Researcher: How does a nanobody grip a patch of beta strands where greasy side chains and exposed backbone lie among charges of both signs? The target is the small subunit of nitrite reductase (NADH) from Mycobacteriales.

Target sequence: MTVIDSHTSVPNDLSRDWTPACTLDALIPGRGVAVLLRGGTQAALFLLDDGRLFAVGNIDPYGRAAVMSRGLVGDRGGEPTVASPLLKQVFSLVDGRCLDDAEVSLGSFEVATVEGVVLVRGGST

Starting nanobody: QLQLVESGGGLVQAGGSMRLSCAASRNIYLLEMGWHRQAPGKQRELVASILISLTEYADSVKGRFTISRDNTKNTVYLQMNSLKVEDTAVYYCAAVNLQLEQDYWGQGTQVTVSS

Backbone model:
Amino acid sequence: MTVIDSHTSVPNDLSRDWTPACTLDALIPGRGVAVLLRGGTQAALFLLDDGRLFAVGNIDPYGRAAVMSRGLVGDRGGEPTVASPLLKQVFSLVDGRCLDDAEVSLGSFEVATVEGVVLVRGGST
Amino acid sequence: QLQLVESGGGLVQAGGSMRLSCAASRNIYLLEMGWHRQAPGKQRELVASILISLTEYADSVKGRFTISRDNTKNTVYLQMNSLKVEDTAVYYCAAVNLQLEQDYWGQGTQVTVSS
Repeated sequence: MTVIDSHTSVPNDLSRDWTPACTLDALIPGRGVAVLLRGGTQAALFLLDDGRLFAVGNIDPYGRAAVMSRGLVGDRGGEPTVASPLLKQVFSLVDGRCLDDAEVSLGSFEVATVEGVVLVRGGST
Repeated sequence: QLQLVESGGGLVQAGGSMRLSCAASRNIYLLEMGWHRQAPGKQRELVASILISLTEYADSVKGRFTISRDNTKNTVYLQMNSLKVEDTAVYYCAAVNLQLEQDYWGQGTQVTVSS
């Protein structure tokens, strides 16, 4: 059984690709948390004020530091964004792309909620 | 810091059933829990895993084995039905805490299936 909201889905794949991040009630709207995925990849998980969940890469590609979970959540033209706390580049929370440089991306990760736990799907080895 | 203790192993006739238990010394709610087995001369293999309510099974045990958990008792179970001689192995309970990069293993319990 899975719990699906408007911005997440959980396939019926009982895959080891999913990482439990935290309980949903531990997230603070407008703030991110870092999540370590299998294989050492770090995601930055965000809960927005409207209840949507997003996960992008936590490594700021310009500063080469794992800081995006501390980034400033915003909105550009209706698209949710996060700005790097170091260099202020702005990235889409939907797909991780840098809004001002089409060649740069954080990457993005699928997010789901199962029985009150937020899960992030990533490439664990 | 997290301790896992298996129990329930032993000798059983082919076609029989057995239930293994794994008691954890701490809360296991956010952990991926699993059972692995190692037969003589073979590599350890994943048998079953459970994350929250999501389960995964090795093809060789699907339909015969069921993993479950009781978070109030910090315990994971492996119900093994329709046992075969090839299920003979040492069975290990494992827990993975990815956020702390920690894997935890029990000492193992012997399951022997006689023909």

Modeller: It has to cover the nonpolar surface without leaving buried polar groups unpartnered. All structures and effects on binding here are computed estimates, not measurements. Numbering runs sequentially along each chain, not by an antibody scheme.

At the start, the binder's CDR1 rests on target Val117, and its Glu32 forms salt bridges with target Arg16 and Arg38. CDR2 covers target Pro20 and the area around Val114, while CDR3 meets target Thr19, Leu36 and Arg38.

Researcher: Should I expect E56D with Q99R to leave binding intact, or change it?

Modeller: Change it, for the worse, the predictions say. Glu56 in CDR2 lies against target Arg16, and Gln99 in CDR3 hydrogen-bonds to the backbone of target Leu36. The variant has no reliable placement. Arginine may fit that backbone site poorly, but the changes cannot be separated.

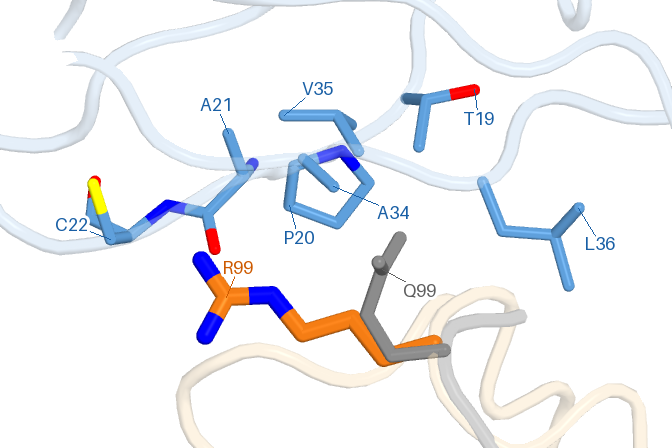
Q99R laid onto the earlier pose, with the old side chain gray, the new one orange and target residues, including Pro20 and Leu36, blue. The close-ups each come from a single predicted structure, whose polar contacts are dashed; some don't hold up in repeat predictions, and the text doesn't count them.

Researcher: In which direction does L51R push binding?

Modeller: Downward, as modelled. Leu51 in CDR2 rests on target Pro20, and with arginine no dependable complex emerges. A charge probably suits that nonpolar ring badly.

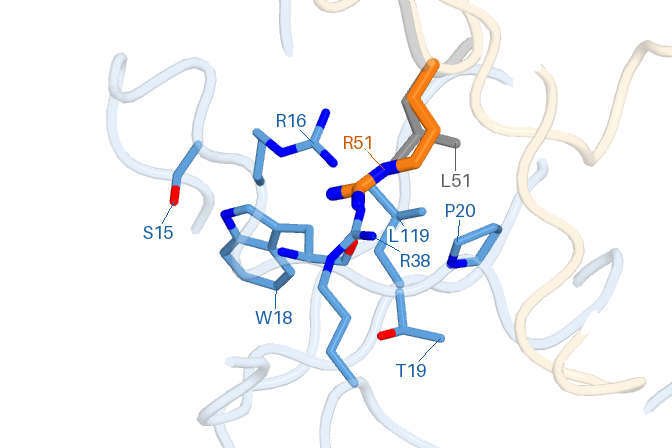
L51R laid onto the earlier pose, near target Trp18, Pro20 and Leu119.

Researcher: Is this binder improved by L51F with Q99L?

Modeller: It appears not; predicted binding worsens. The placement is too uncertain to read. Phenylalanine may crowd target Pro20, and leucine's side chain cannot make glutamine's hydrogen bond to target Leu36, so either could be responsible.

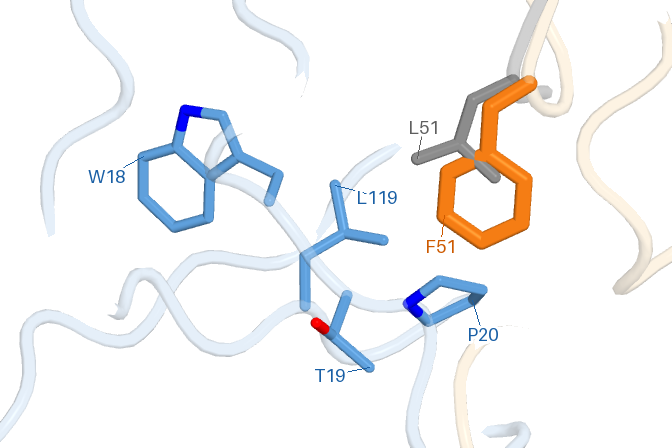
L51F laid onto the earlier pose, beside target Trp18, Thr19, Pro20 and Leu119.

Researcher: Before I put I52W on the order sheet, does it hurt binding?

Modeller: Yes, binding is expected to suffer. Ile52 in CDR2 sits against target Val114, Glu115 and Val117. The tryptophan variant finds no convincing fit, perhaps because the ring is too large. The starting design remains the current lead.

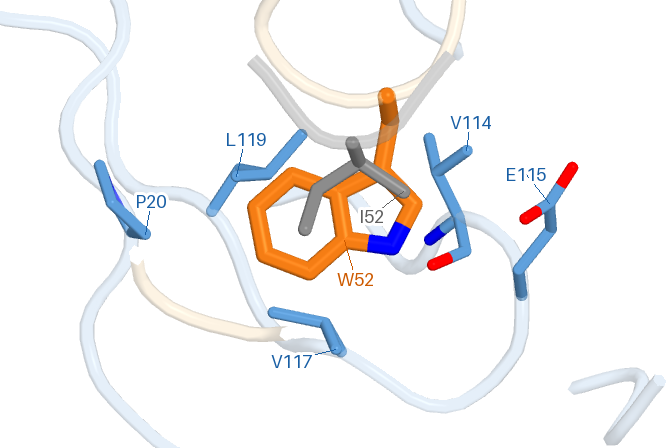
I52W with target Val114, Glu115 and Val117.

Researcher: Which direction does affinity move with I52V?

Modeller: Upward, and by a large predicted margin. Valine touches the same target residues, Val114, Glu115 and Val117, so the contacts alone don't explain the gain. Being one carbon smaller, it may let the loop settle more comfortably. This variant becomes the current lead.

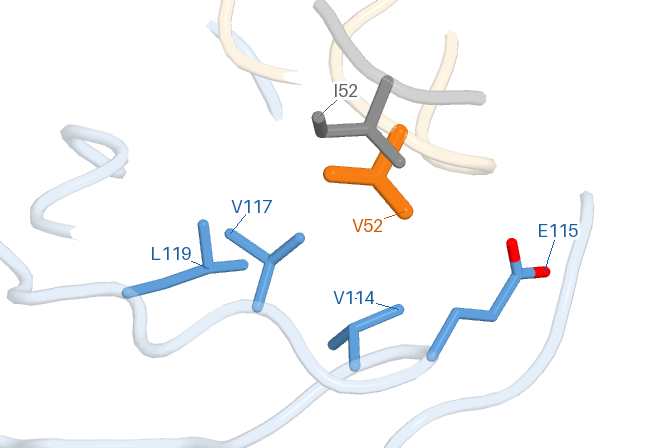
I52V with target Val114, Glu115, Val117 and Leu119.

Researcher: Should I expect Y29L with E56D to leave binding intact, or change it?

Modeller: Change it, for the better, by prediction. Tyr29 in CDR1 contacts target Thr23 and Val117 and hydrogen-bonds to the backbone of target Glu115; leucine keeps only Val117. Binder Glu56 grazes target Arg16, and aspartate grazes both it and Ser15. Binder Leu54 also loses target Leu14. These contacts don't account for the gain, and neither change is isolated. Both carry forward.

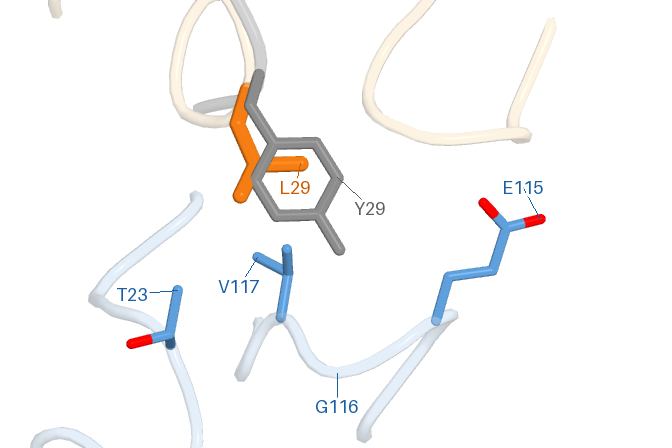
Y29L with target Thr23, Glu115 and Val117.

Researcher: In which direction do S53D and D56T push binding?

Modeller: Downward, in the prediction. Ser53 in CDR2 only brushes target Val114 and Glu115, whereas aspartate puts a negative charge near that glutamate. Binder Thr56 skims target Asp13 and Ser15, giving up the light touch on Arg16. Repulsion is a plausible cause, though removing the acid near Arg16 could also matter.

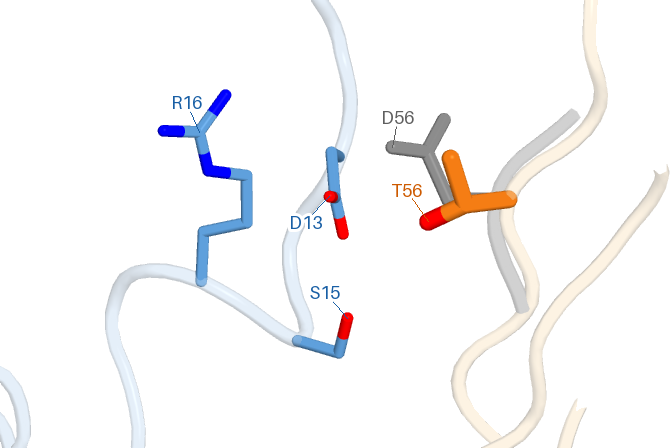
D56T with target Asp13, Ser15 and Arg16.

Researcher: Is the binder improved by L30I?

Modeller: It appears not; computed binding worsens. Either side chain at this CDR1 position contacts target Cys22 and Val117, and binder Gln99 even gains a hydrogen bond to the backbone of target Pro20. The contacts leave the loss unexplained, though branching nearer the backbone may suit the loop less well.

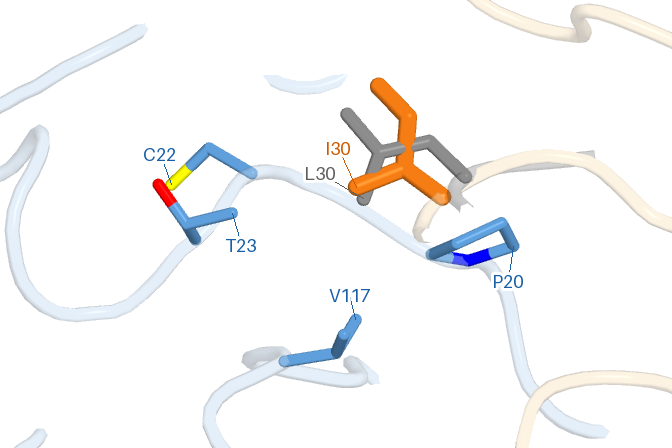
L30I with target Pro20, Cys22 and Val117.

Researcher: Before I order S53R, does it hurt binding?

Modeller: No, it's predicted to be essentially neutral. Where serine brushes target Val114 and Glu115, arginine leans on target Val114 and His7 and hydrogen-bonds to the histidine's backbone and side chain. Binder Leu54 also picks up target Val10. The cost of immobilizing a long side chain may cancel these additions. The current lead keeps serine.

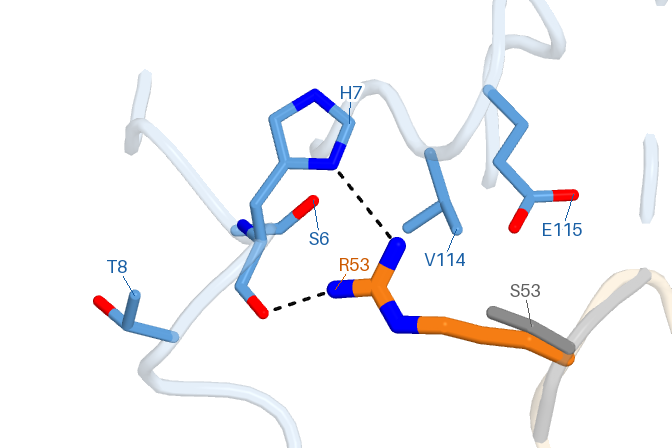
S53R with target His7, Val114 and Glu115.

Researcher: Which direction does affinity move with L54W?

Modeller: Downward, as computed. Leu54 in CDR2 nestles against target Pro11, Ser15 and Trp18. Tryptophan keeps Trp18, trades the others for target Val114, and the binder shifts position. That suggests the ring doesn't fit the space leucine occupies.

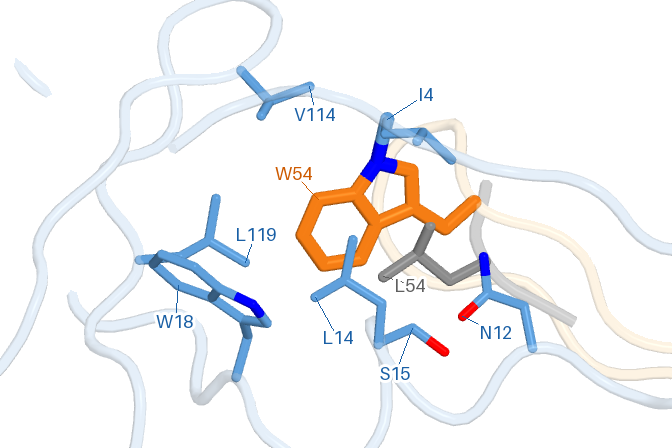
L54W with target Ser15, Trp18 and Val114.

Researcher: Should I expect L30E with Q99V to leave binding intact?

Modeller: No, expect it to be far worse. Binder Leu30 covers target Cys22 and Val117, while binder Gln99 lies against target Leu36 and bonds to its backbone. The variant cannot be placed with confidence. Charge on a nonpolar patch and the loss of the amide may both contribute.

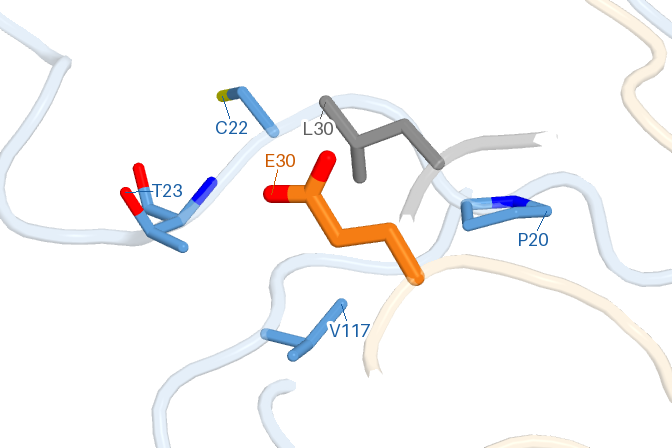
L30E with target Cys22, Thr23 and Val117.

Researcher: In which direction do L98F and D103E push binding?

Modeller: Upward, as modelled. Leu98 in CDR3 contacts target Thr19 and Arg38; phenylalanine keeps both and adds Pro20. Binder Gln99 gains a hydrogen bond to that proline's backbone. Position 103, also in CDR3, has no lasting target contact with either acid. An aromatic ring against proline is an attractive explanation, but the changes come together. Both enter the current lead.

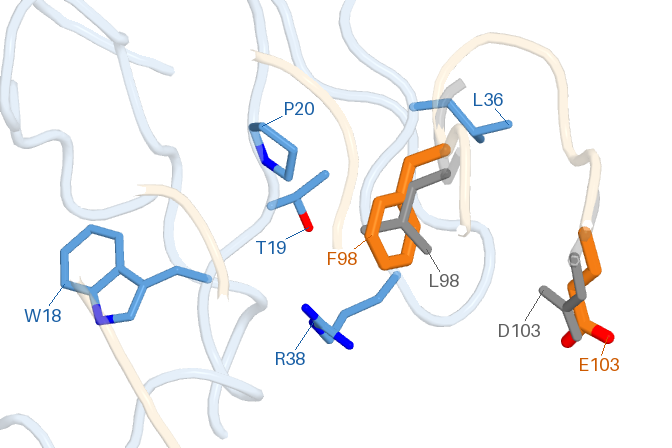
The L98F, D103E variant with target Thr19, Pro20 and Arg38.

Researcher: Is the binder improved by S53G with Q99I?

Modeller: It appears not; predicted binding worsens sharply. In the current lead, Ser53 hydrogen-bonds to target Glu115, and Gln99 bonds to the backbone of target Pro20 and Leu36 while touching Val35 and Leu36. The variant yields no trustworthy complex. Neither replacement can make side-chain hydrogen bonds, which may explain the loss.

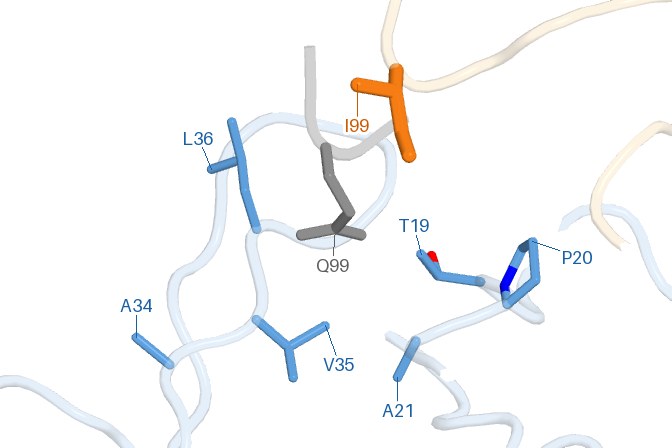
Q99I with target Pro20, Val35 and Leu36.

Researcher: Before L51F with Q99I goes on the order sheet, does it hurt binding?

Modeller: Yes, modelled binding suffers badly, and the placement is again uncertain. Binder Leu51 fits among target Trp18, Pro20 and Leu119, where phenylalanine may be too bulky. Isoleucine lacks the amide that binder Gln99 offers the target backbone. Their shares of the loss are unknown.

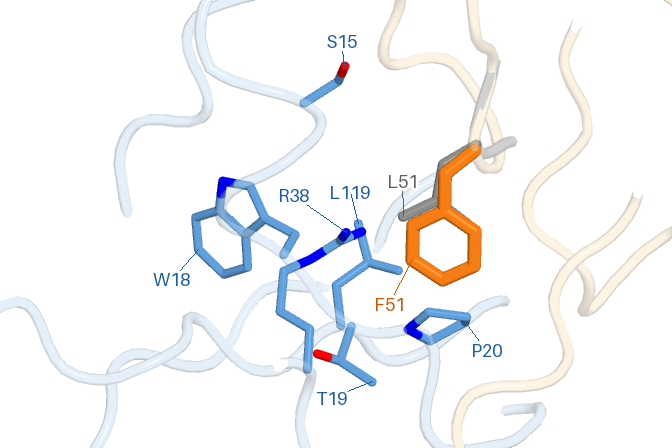
L51F laid onto the earlier pose, among target Trp18, Pro20 and Leu119.

Researcher: Which direction does affinity move with S49K and F98L?

Modeller: Downward, by prediction. Ser49 in CDR2 hardly reaches target Ser15, while lysine lies against target Leu14. Binder Leu51 swaps target Trp18 for Leu14, and binder Leu54 swaps target Ser15 for Pro11. Binder Leu98 retains phenylalanine's target partners, Thr19, Pro20 and Arg38. Either the rearranged CDR2 contacts or the missing ring could be at fault.

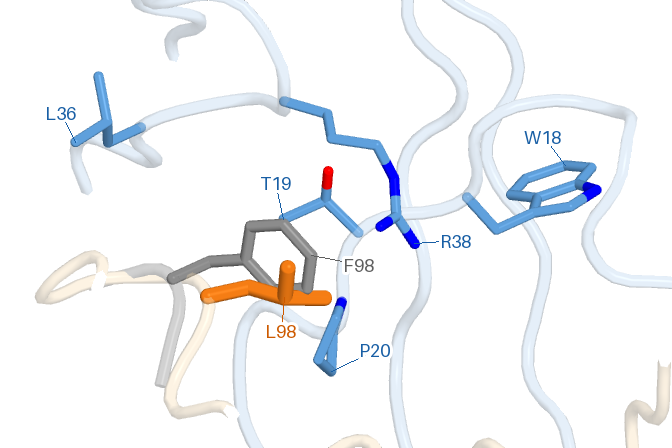
F98L with target Thr19, Pro20 and Arg38.

Researcher: Should I expect S49K with V52Y to leave binding intact, or change it?

Modeller: Change it, much for the worse, as computed. Here binder Lys49 comes near the like charge of target Arg38. Binder Tyr52 keeps target Val114 and Val117 but exchanges Glu115 for Leu119. Binder Leu51 gains target Leu14, and binder Asn71 hydrogen-bonds to target Glu115, but binder Leu54 and Gln99 lose their packing against target Ser15 and Leu36, respectively. Repulsion and crowding are both plausible.

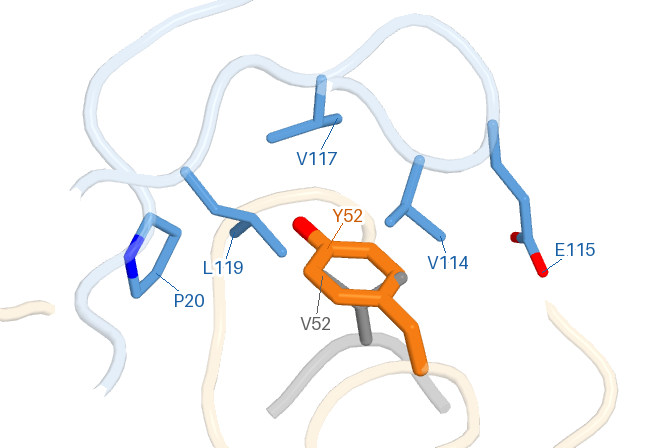
V52Y with target Val114, Glu115, Val117 and Leu119.

Researcher: Which design ranks highest overall?

Modeller: The one carrying Y29L, I52V, E56D, L98F and D103E. It is predicted to bind far better than the start, with a confidently modelled interface.

Its sequence: QLQLVESGGGLVQAGGSMRLSCAASRNILLLEMGWHRQAPGKQRELVASILVSLTDYADSVKGRFTISRDNTKNTVYLQMNSLKVEDTAVYYCAAVNFQLEQEYWGQGTQVTVSS

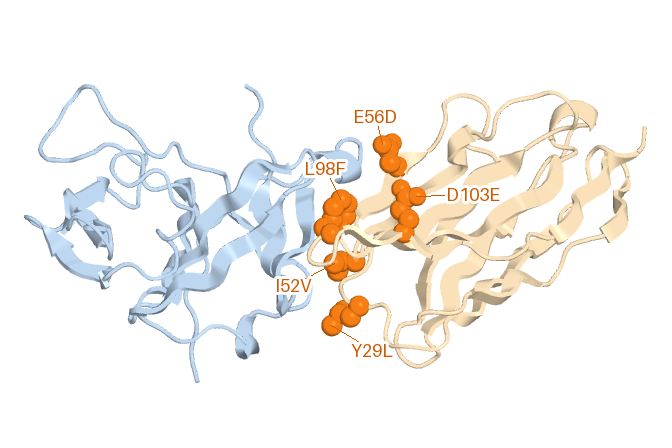
The final complex, with the target pale blue, the binder pale orange and side chains that differ from the start as orange spheres.

Researcher: What does this target want from a binder?

Modeller: The predictions favor nonpolar side chains of carefully matched size. The clearest case is a small valine at binder position 52, against target Val114, Glu115 and Val117. Leucine suits binder position 30 on target Cys22 and Val117, position 51 on target Trp18, Pro20 and Leu119, and position 54 beside target Trp18. Binder Leu29 on target Val117 and binder Phe98 on target Pro20 are favored too, though only as parts of paired changes.

Around these, the favored design pairs binder Glu32 with target Arg38, binder Asp56 with target Arg16, and binder Ser53 with target Glu115. It keeps Gln99 for the target's exposed backbone; every variant replacing it fares worse, although always alongside another change.

The predictions argue against arginine at binder position 51, isoleucine at 30 and tryptophan at 52 or 54. Less certainly, they disfavor acids at 30 or 53 and lysine at 49. Extra contacts alone do not ensure better predicted binding.